Designing a nanobody against a NIPSNAP domain-containing protein

The target, a NIPSNAP domain-containing protein: MIYEWRIYEAYPGRLDALNERFAKITLKYFEKHGIKVVGFWTAIIGTSNVLYYMVAFEDLAHRERAWNAFAADQGWVKARKETEEKAGGPLTERIVNMIFKPTDYSPMK

The starting nanobody: EVQLVESGGGVVQPGRSLRLSCAASGFTLREYNMHWVRQAPGKGLEWIGNIEDFDYTDYNPSLKSLVTISRDDSTNTLYLQMNSLRAEDTAIYYCARPSGAGEEYLRRGRSWGKGTLVTVSS

The site centres on a target strand running from E93 to V96. Around it lie R6 on another strand, loop residues Y11, P90 and T92, and a helical surface that includes W67, A71 and R80. The nanobody lays CDR1 along the central strand, CDR2 mainly against the helices, and CDR3 near Y11. Residues are numbered sequentially along each chain, not by an antibody scheme. All structures and binding effects here are computed, not measured.

Q: The starting design is the running best. What does N33Q, a longer amide in CDR1, do to it?

A: The variant underperforms by a wide margin in silico. Binder N33 rests against target P90 and E93 and hydrogen-bonds to the backbones of T92 and E93. Glutamine yields no reliable model of the complex, suggesting little room for extra length.

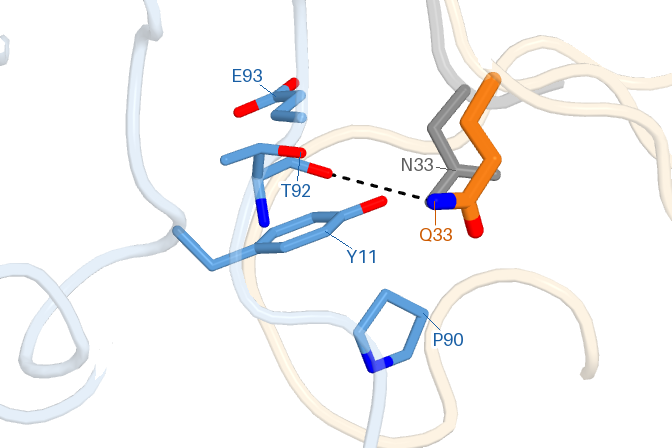
N33Q beside target Y11, P90, T92 and E93, with the old side chain gray, the new one orange and target residues blue. Each close-up shows one of several predicted models, with close polar atoms joined by dashes; the text counts only contacts that most of the models share.

Q: What about Y32D, an acid in place of a CDR1 ring?

A: It greatly underperforms in silico. Binder Y32 lies against target R94 and hydrogen-bonds to it. Aspartate could in principle pair with that arginine, but no dependable pose emerges, so the ring may matter more than an opposite charge.

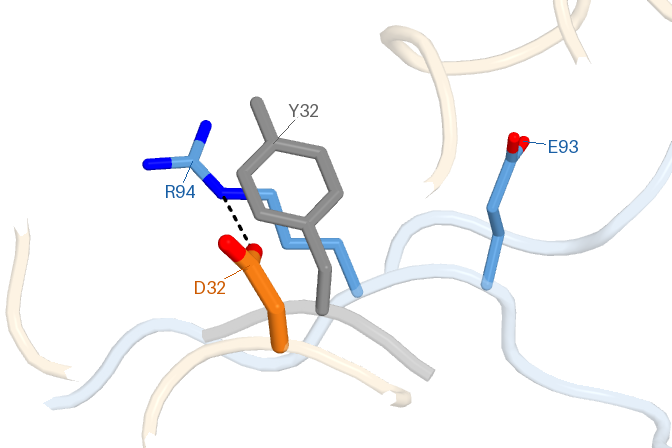
Y32D with target E93 and R94.

Q: How does Y32W, a larger ring at the same position, fare?

A: Tryptophan outperforms tyrosine in silico, giving a new running best. The hydrogen bond to target R94 disappears while the packing remains. The broader ring probably offers a better surface for arginine's flat, positively charged end.

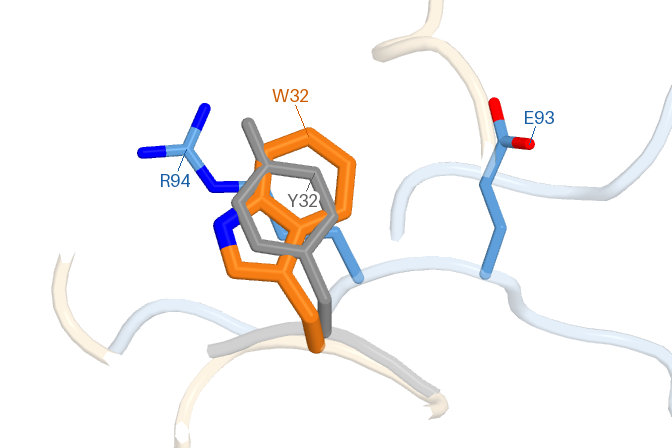
Y32W with target E93 and R94.

Q: With W32 kept, what follows from S99R in CDR3?

A: The two designs are about level in silico, and the change is not kept. Serine and arginine both merely graze target E93, so the added charge gains no salt bridge.

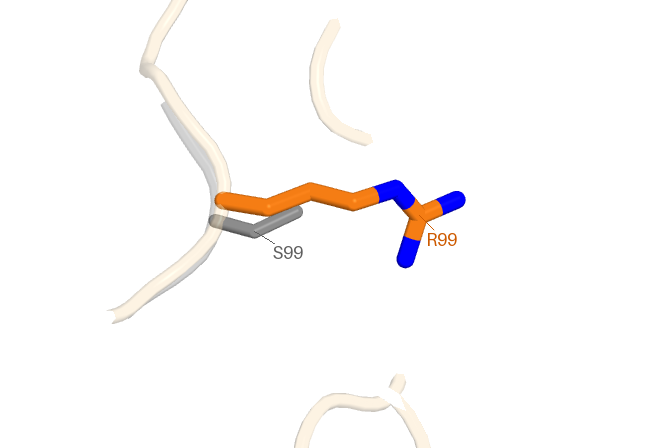
S99R, with no target residue near enough to draw.

Q: What happens with D58Y, which trades a CDR2 acid for a ring?

A: This trial underperforms heavily in silico. Binder D58 only brushes target K81, yet with tyrosine the nanobody cannot be placed with confidence. So faint a contact does not explain the loss.

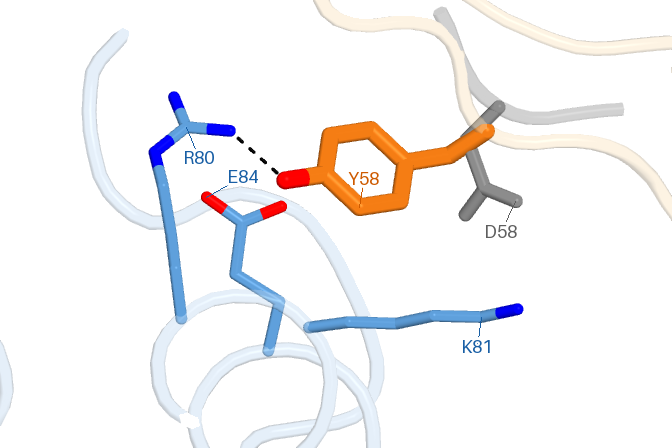
D58Y near target R80, K81 and E84.

Q: How does G100R, in CDR3, compare with the running best?

A: It underperforms in silico. Binder G100 hardly meets target E93, whereas arginine lies against E9 and forms salt bridges with E9 and E93. These attractive contacts do not account for the result; perhaps the loop depends on glycine's flexibility.

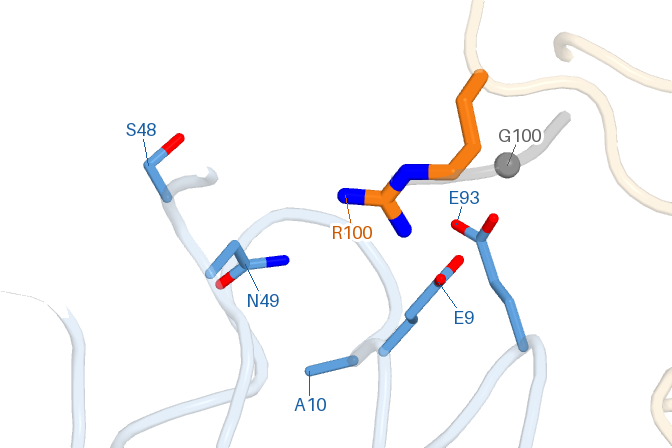
G100R among target E9, A10, S48, N49 and E93.

Q: What if N33L, F54L and G100N change all three CDRs together?

A: In silico, the combination underperforms severely. Before the changes, binder N33 hydrogen-bonds to target Y11, T92 and E93, F54 sits against W67 and A71, and G100 skims E93. Afterwards there is no trustworthy pose. Leucine supplies neither an amide nor a ring, but no single change can be blamed.

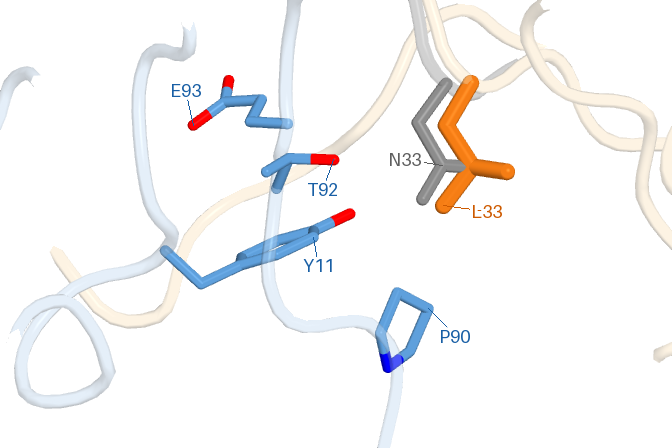
N33L with target Y11, P90, T92 and E93.

Q: What does W32E, an acid with more reach than aspartate, do in CDR1?

A: It underperforms by a large margin in silico. Binder W32 leans on target R94, while glutamate leaves the binding mode uncertain. Both acids tried here remove the ring and add negative charge near target E93, and either effect could contribute.

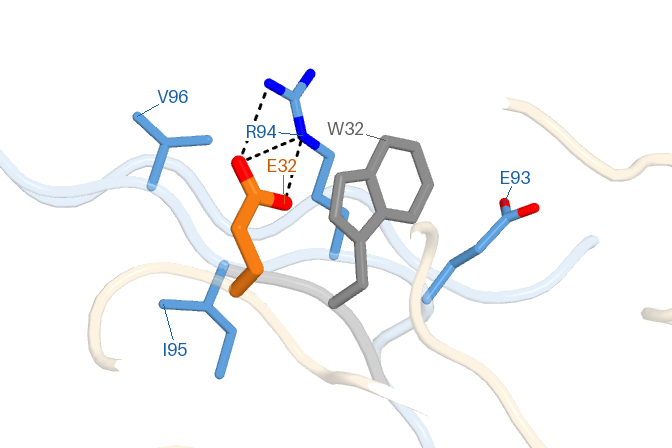
W32E along target E93, R94, I95 and V96.

Q: What comes of Y56V, a small branched side chain in CDR2?

A: Valine greatly underperforms tyrosine in silico. Binder Y56 nestles against target A71, V77 and R80, with hydrogen bonds to W76 and the A71 backbone. Valine retains only a glancing contact with R80. This helical patch seems to suit a long ring with a polar tip.

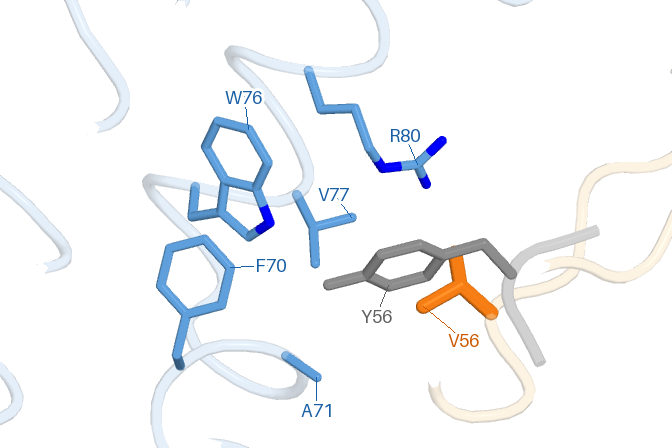
Y56V facing target A71, W76, V77 and R80.

Q: And F54Y, which adds a hydroxyl to a CDR2 ring?

A: The design underperforms sharply in silico. Either ring lies against target W67 and A71, but with tyrosine, nearby binder Y56 loses its packing against target V77. The hydroxyl may fit poorly on this hydrophobic surface and shift the loop.

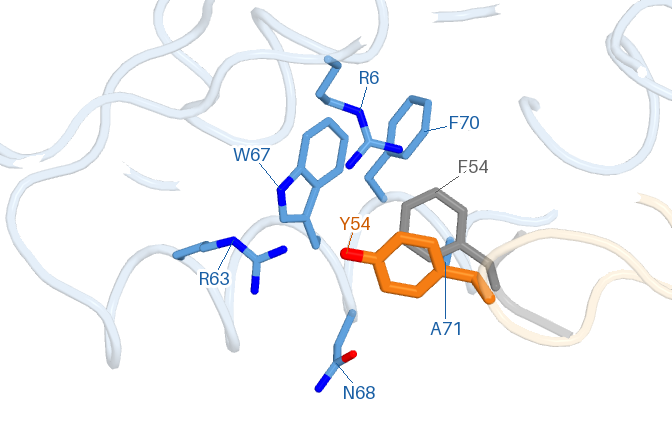
F54Y near target R6, W67, F70 and A71.

Q: How does a positive charge in CDR1, N33K, turn out?

A: It strongly underperforms the running best in silico. Asparagine's hydrogen bonds to target Y11, T92 and E93 give way to a complex that cannot be modelled reliably. Like glutamine, lysine may be too long for a spot where the backbones meet.

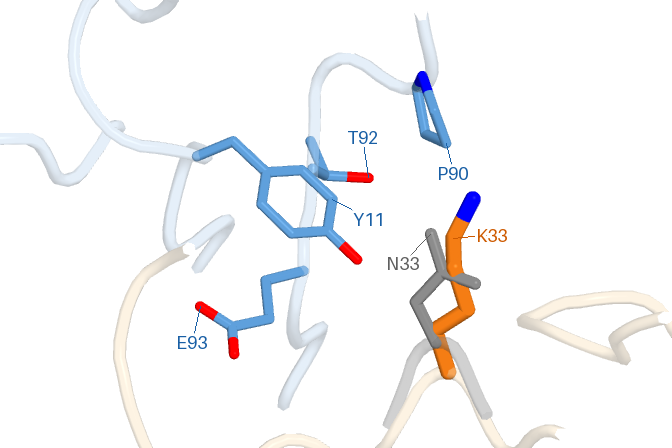
N33K with target Y11, P90, T92 and E93.

Q: What results from R30H and N33D in CDR1, together with Y56L in CDR2?

A: The set underperforms in silico. Binder R30 grazes target N97, while histidine finds no lasting partner. D33 keeps the hydrogen bonds to target Y11 and E93 and adds packing against Y11 and P90, but loses the bond to T92. L56 gives up tyrosine's hydrogen bonds and settles against target R80 and K81, and the backbone of binder T57 gains a bond to K81. Aspartate's resemblance to asparagine may limit the damage, though the effects cannot be separated.

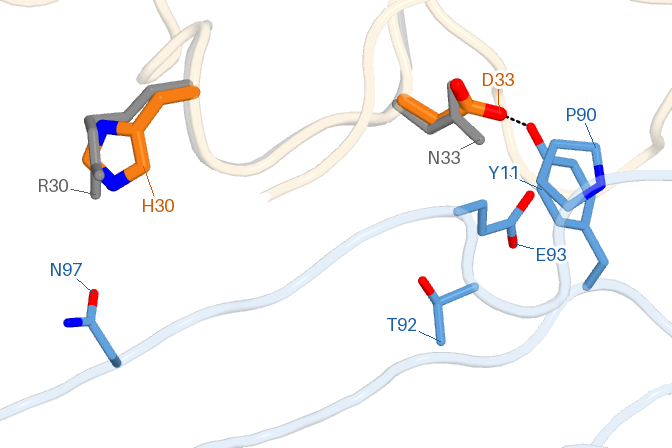
N33D and R30H with target Y11, P90, T92, E93 and N97.

Q: Where does Y56D, a short acid in CDR2, leave the design?

A: It underperforms drastically in silico, with no credible pose. Although target R80 offers a positive charge, aspartate presumably cannot replace tyrosine's packing across A71, V77 and R80 or its hydrogen bonds to A71 and W76.

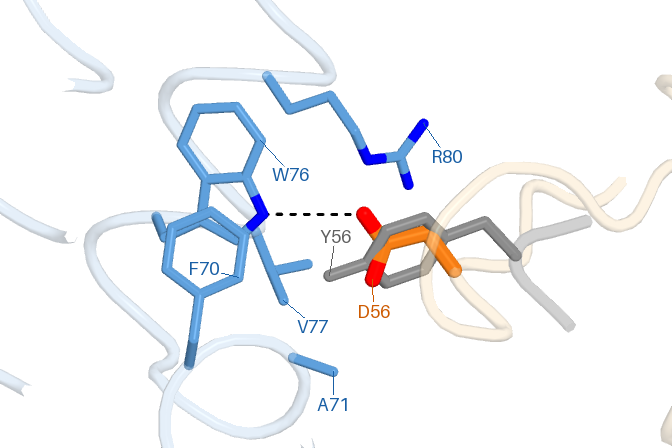
Y56D facing target A71, W76, V77 and R80.

Q: What is the effect of P98L in CDR3?

A: This change outperforms in silico and joins W32 in the running best. Binder P98 presses against target Y11 and E93, which leucine touches only lightly. However, binder N33 gains packing against Y11, and A101 against Y11 and P90. Removing proline's backbone constraint may let the neighbours settle more closely.

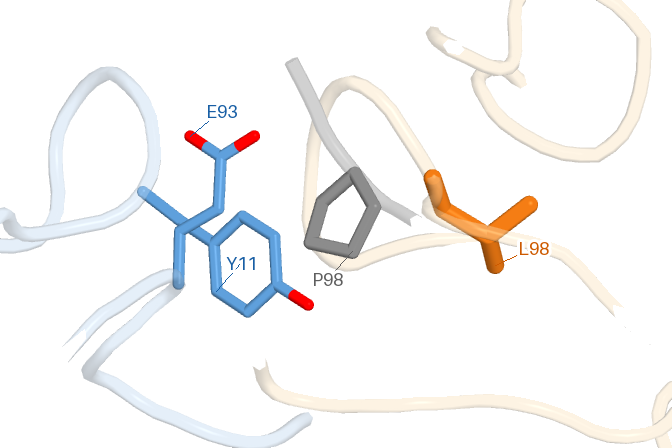
P98L with target Y11 and E93.

Q: Building on W32 and L98, what do D53E in CDR2 and S99R and A101I in CDR3 bring?

A: Together they outperform in silico, and all three enter the running best. E53 preserves aspartate's salt bridge to target R6 and its packing against I95. R99, like serine, only skims target Y11, P12 and E93. I101 keeps alanine's contacts with Y11 and P90 but not G89, while binder F54 gains target F70. A better hydrophobic fit is plausible, but this trial does not isolate its source.

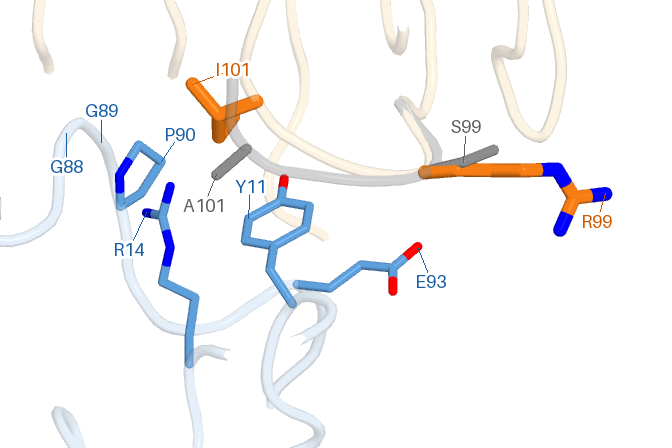
A101I and S99R near target Y11, G89, P90 and E93.

Q: What about R99K, exchanging one basic CDR3 residue for another?

A: Lysine roughly matches arginine in silico, so R99 stays. Both make only marginal contact with target Y11, P12 and E93, which fits a position that contributes little directly.

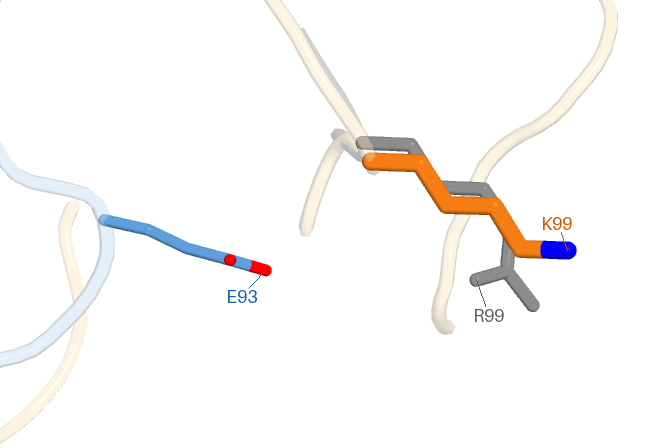
R99K beside target E93.

Q: How do W32Y and N33A in CDR1 fare alongside E53D in CDR2?

A: They underperform by a wide margin in silico. Y32 lies against target R94 and regains its hydrogen bond, but lacks tryptophan's packing against E93. A33 retains contact with target Y11 and the backbone bond to E93, losing the T92 bond and E93 packing. D53 still engages target R6 and I95, while binder F54 loses F70. The earlier comparison at position 32 suggests that W32Y costs something, but each change's share is unknown.

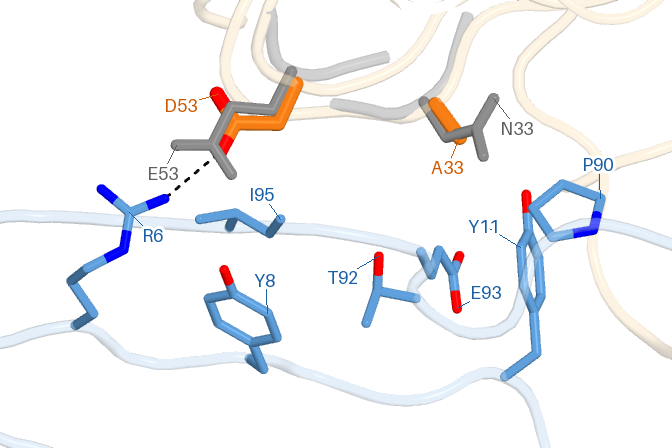
N33A and E53D with target R6, Y11, T92, E93 and I95.

The best design overall carries Y32W, D53E, P98L, S99R and A101I. It far outperforms the start in silico, and its interface is predicted with confidence.

Its sequence is: EVQLVESGGGVVQPGRSLRLSCAASGFTLREWNMHWVRQAPGKGLEWIGNIEEFDYTDYNPSLKSLVTISRDDSTNTLYLQMNSLRAEDTAIYYCARLRGIGEEYLRRGRSWGKGTLVTVSS

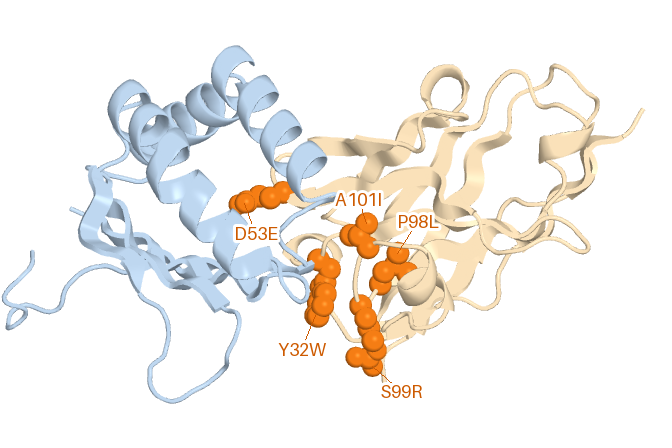
The whole final complex, with the target pale blue, the binder pale orange and side chains that differ from the start as orange spheres.

Along the target's central strand, the predictions favor a CDR1 that bonds backbone to backbone, binder E31 with target I95 and N33 with E93. Target R94 takes a salt bridge from E31 and a ring at position 32, preferably tryptophan. Position 33 does best with asparagine, compact and able to bond to the T92 backbone.

Against the helices, they favor phenylalanine at binder position 54 for target W67, F70 and A71, and tyrosine at 56 for both packing and hydrogen bonding. Acids at 52 and 53 pair with target R80 and R6. In CDR3 they favor leucine at 98 and glycine at 100. Isoleucine at 101 covers target Y11 and P90, though it is tested only in combination, and binder R110 pairs with target E93. Position 99 appears tolerant.

The predictions argue against acids at binder position 32, longer side chains at 33, a hydroxyl on the ring at 54, small replacements at 56 and tyrosine at 58. They also favor keeping a good fit over adding charge, since even the new salt bridges of arginine at 100 bring no predicted gain.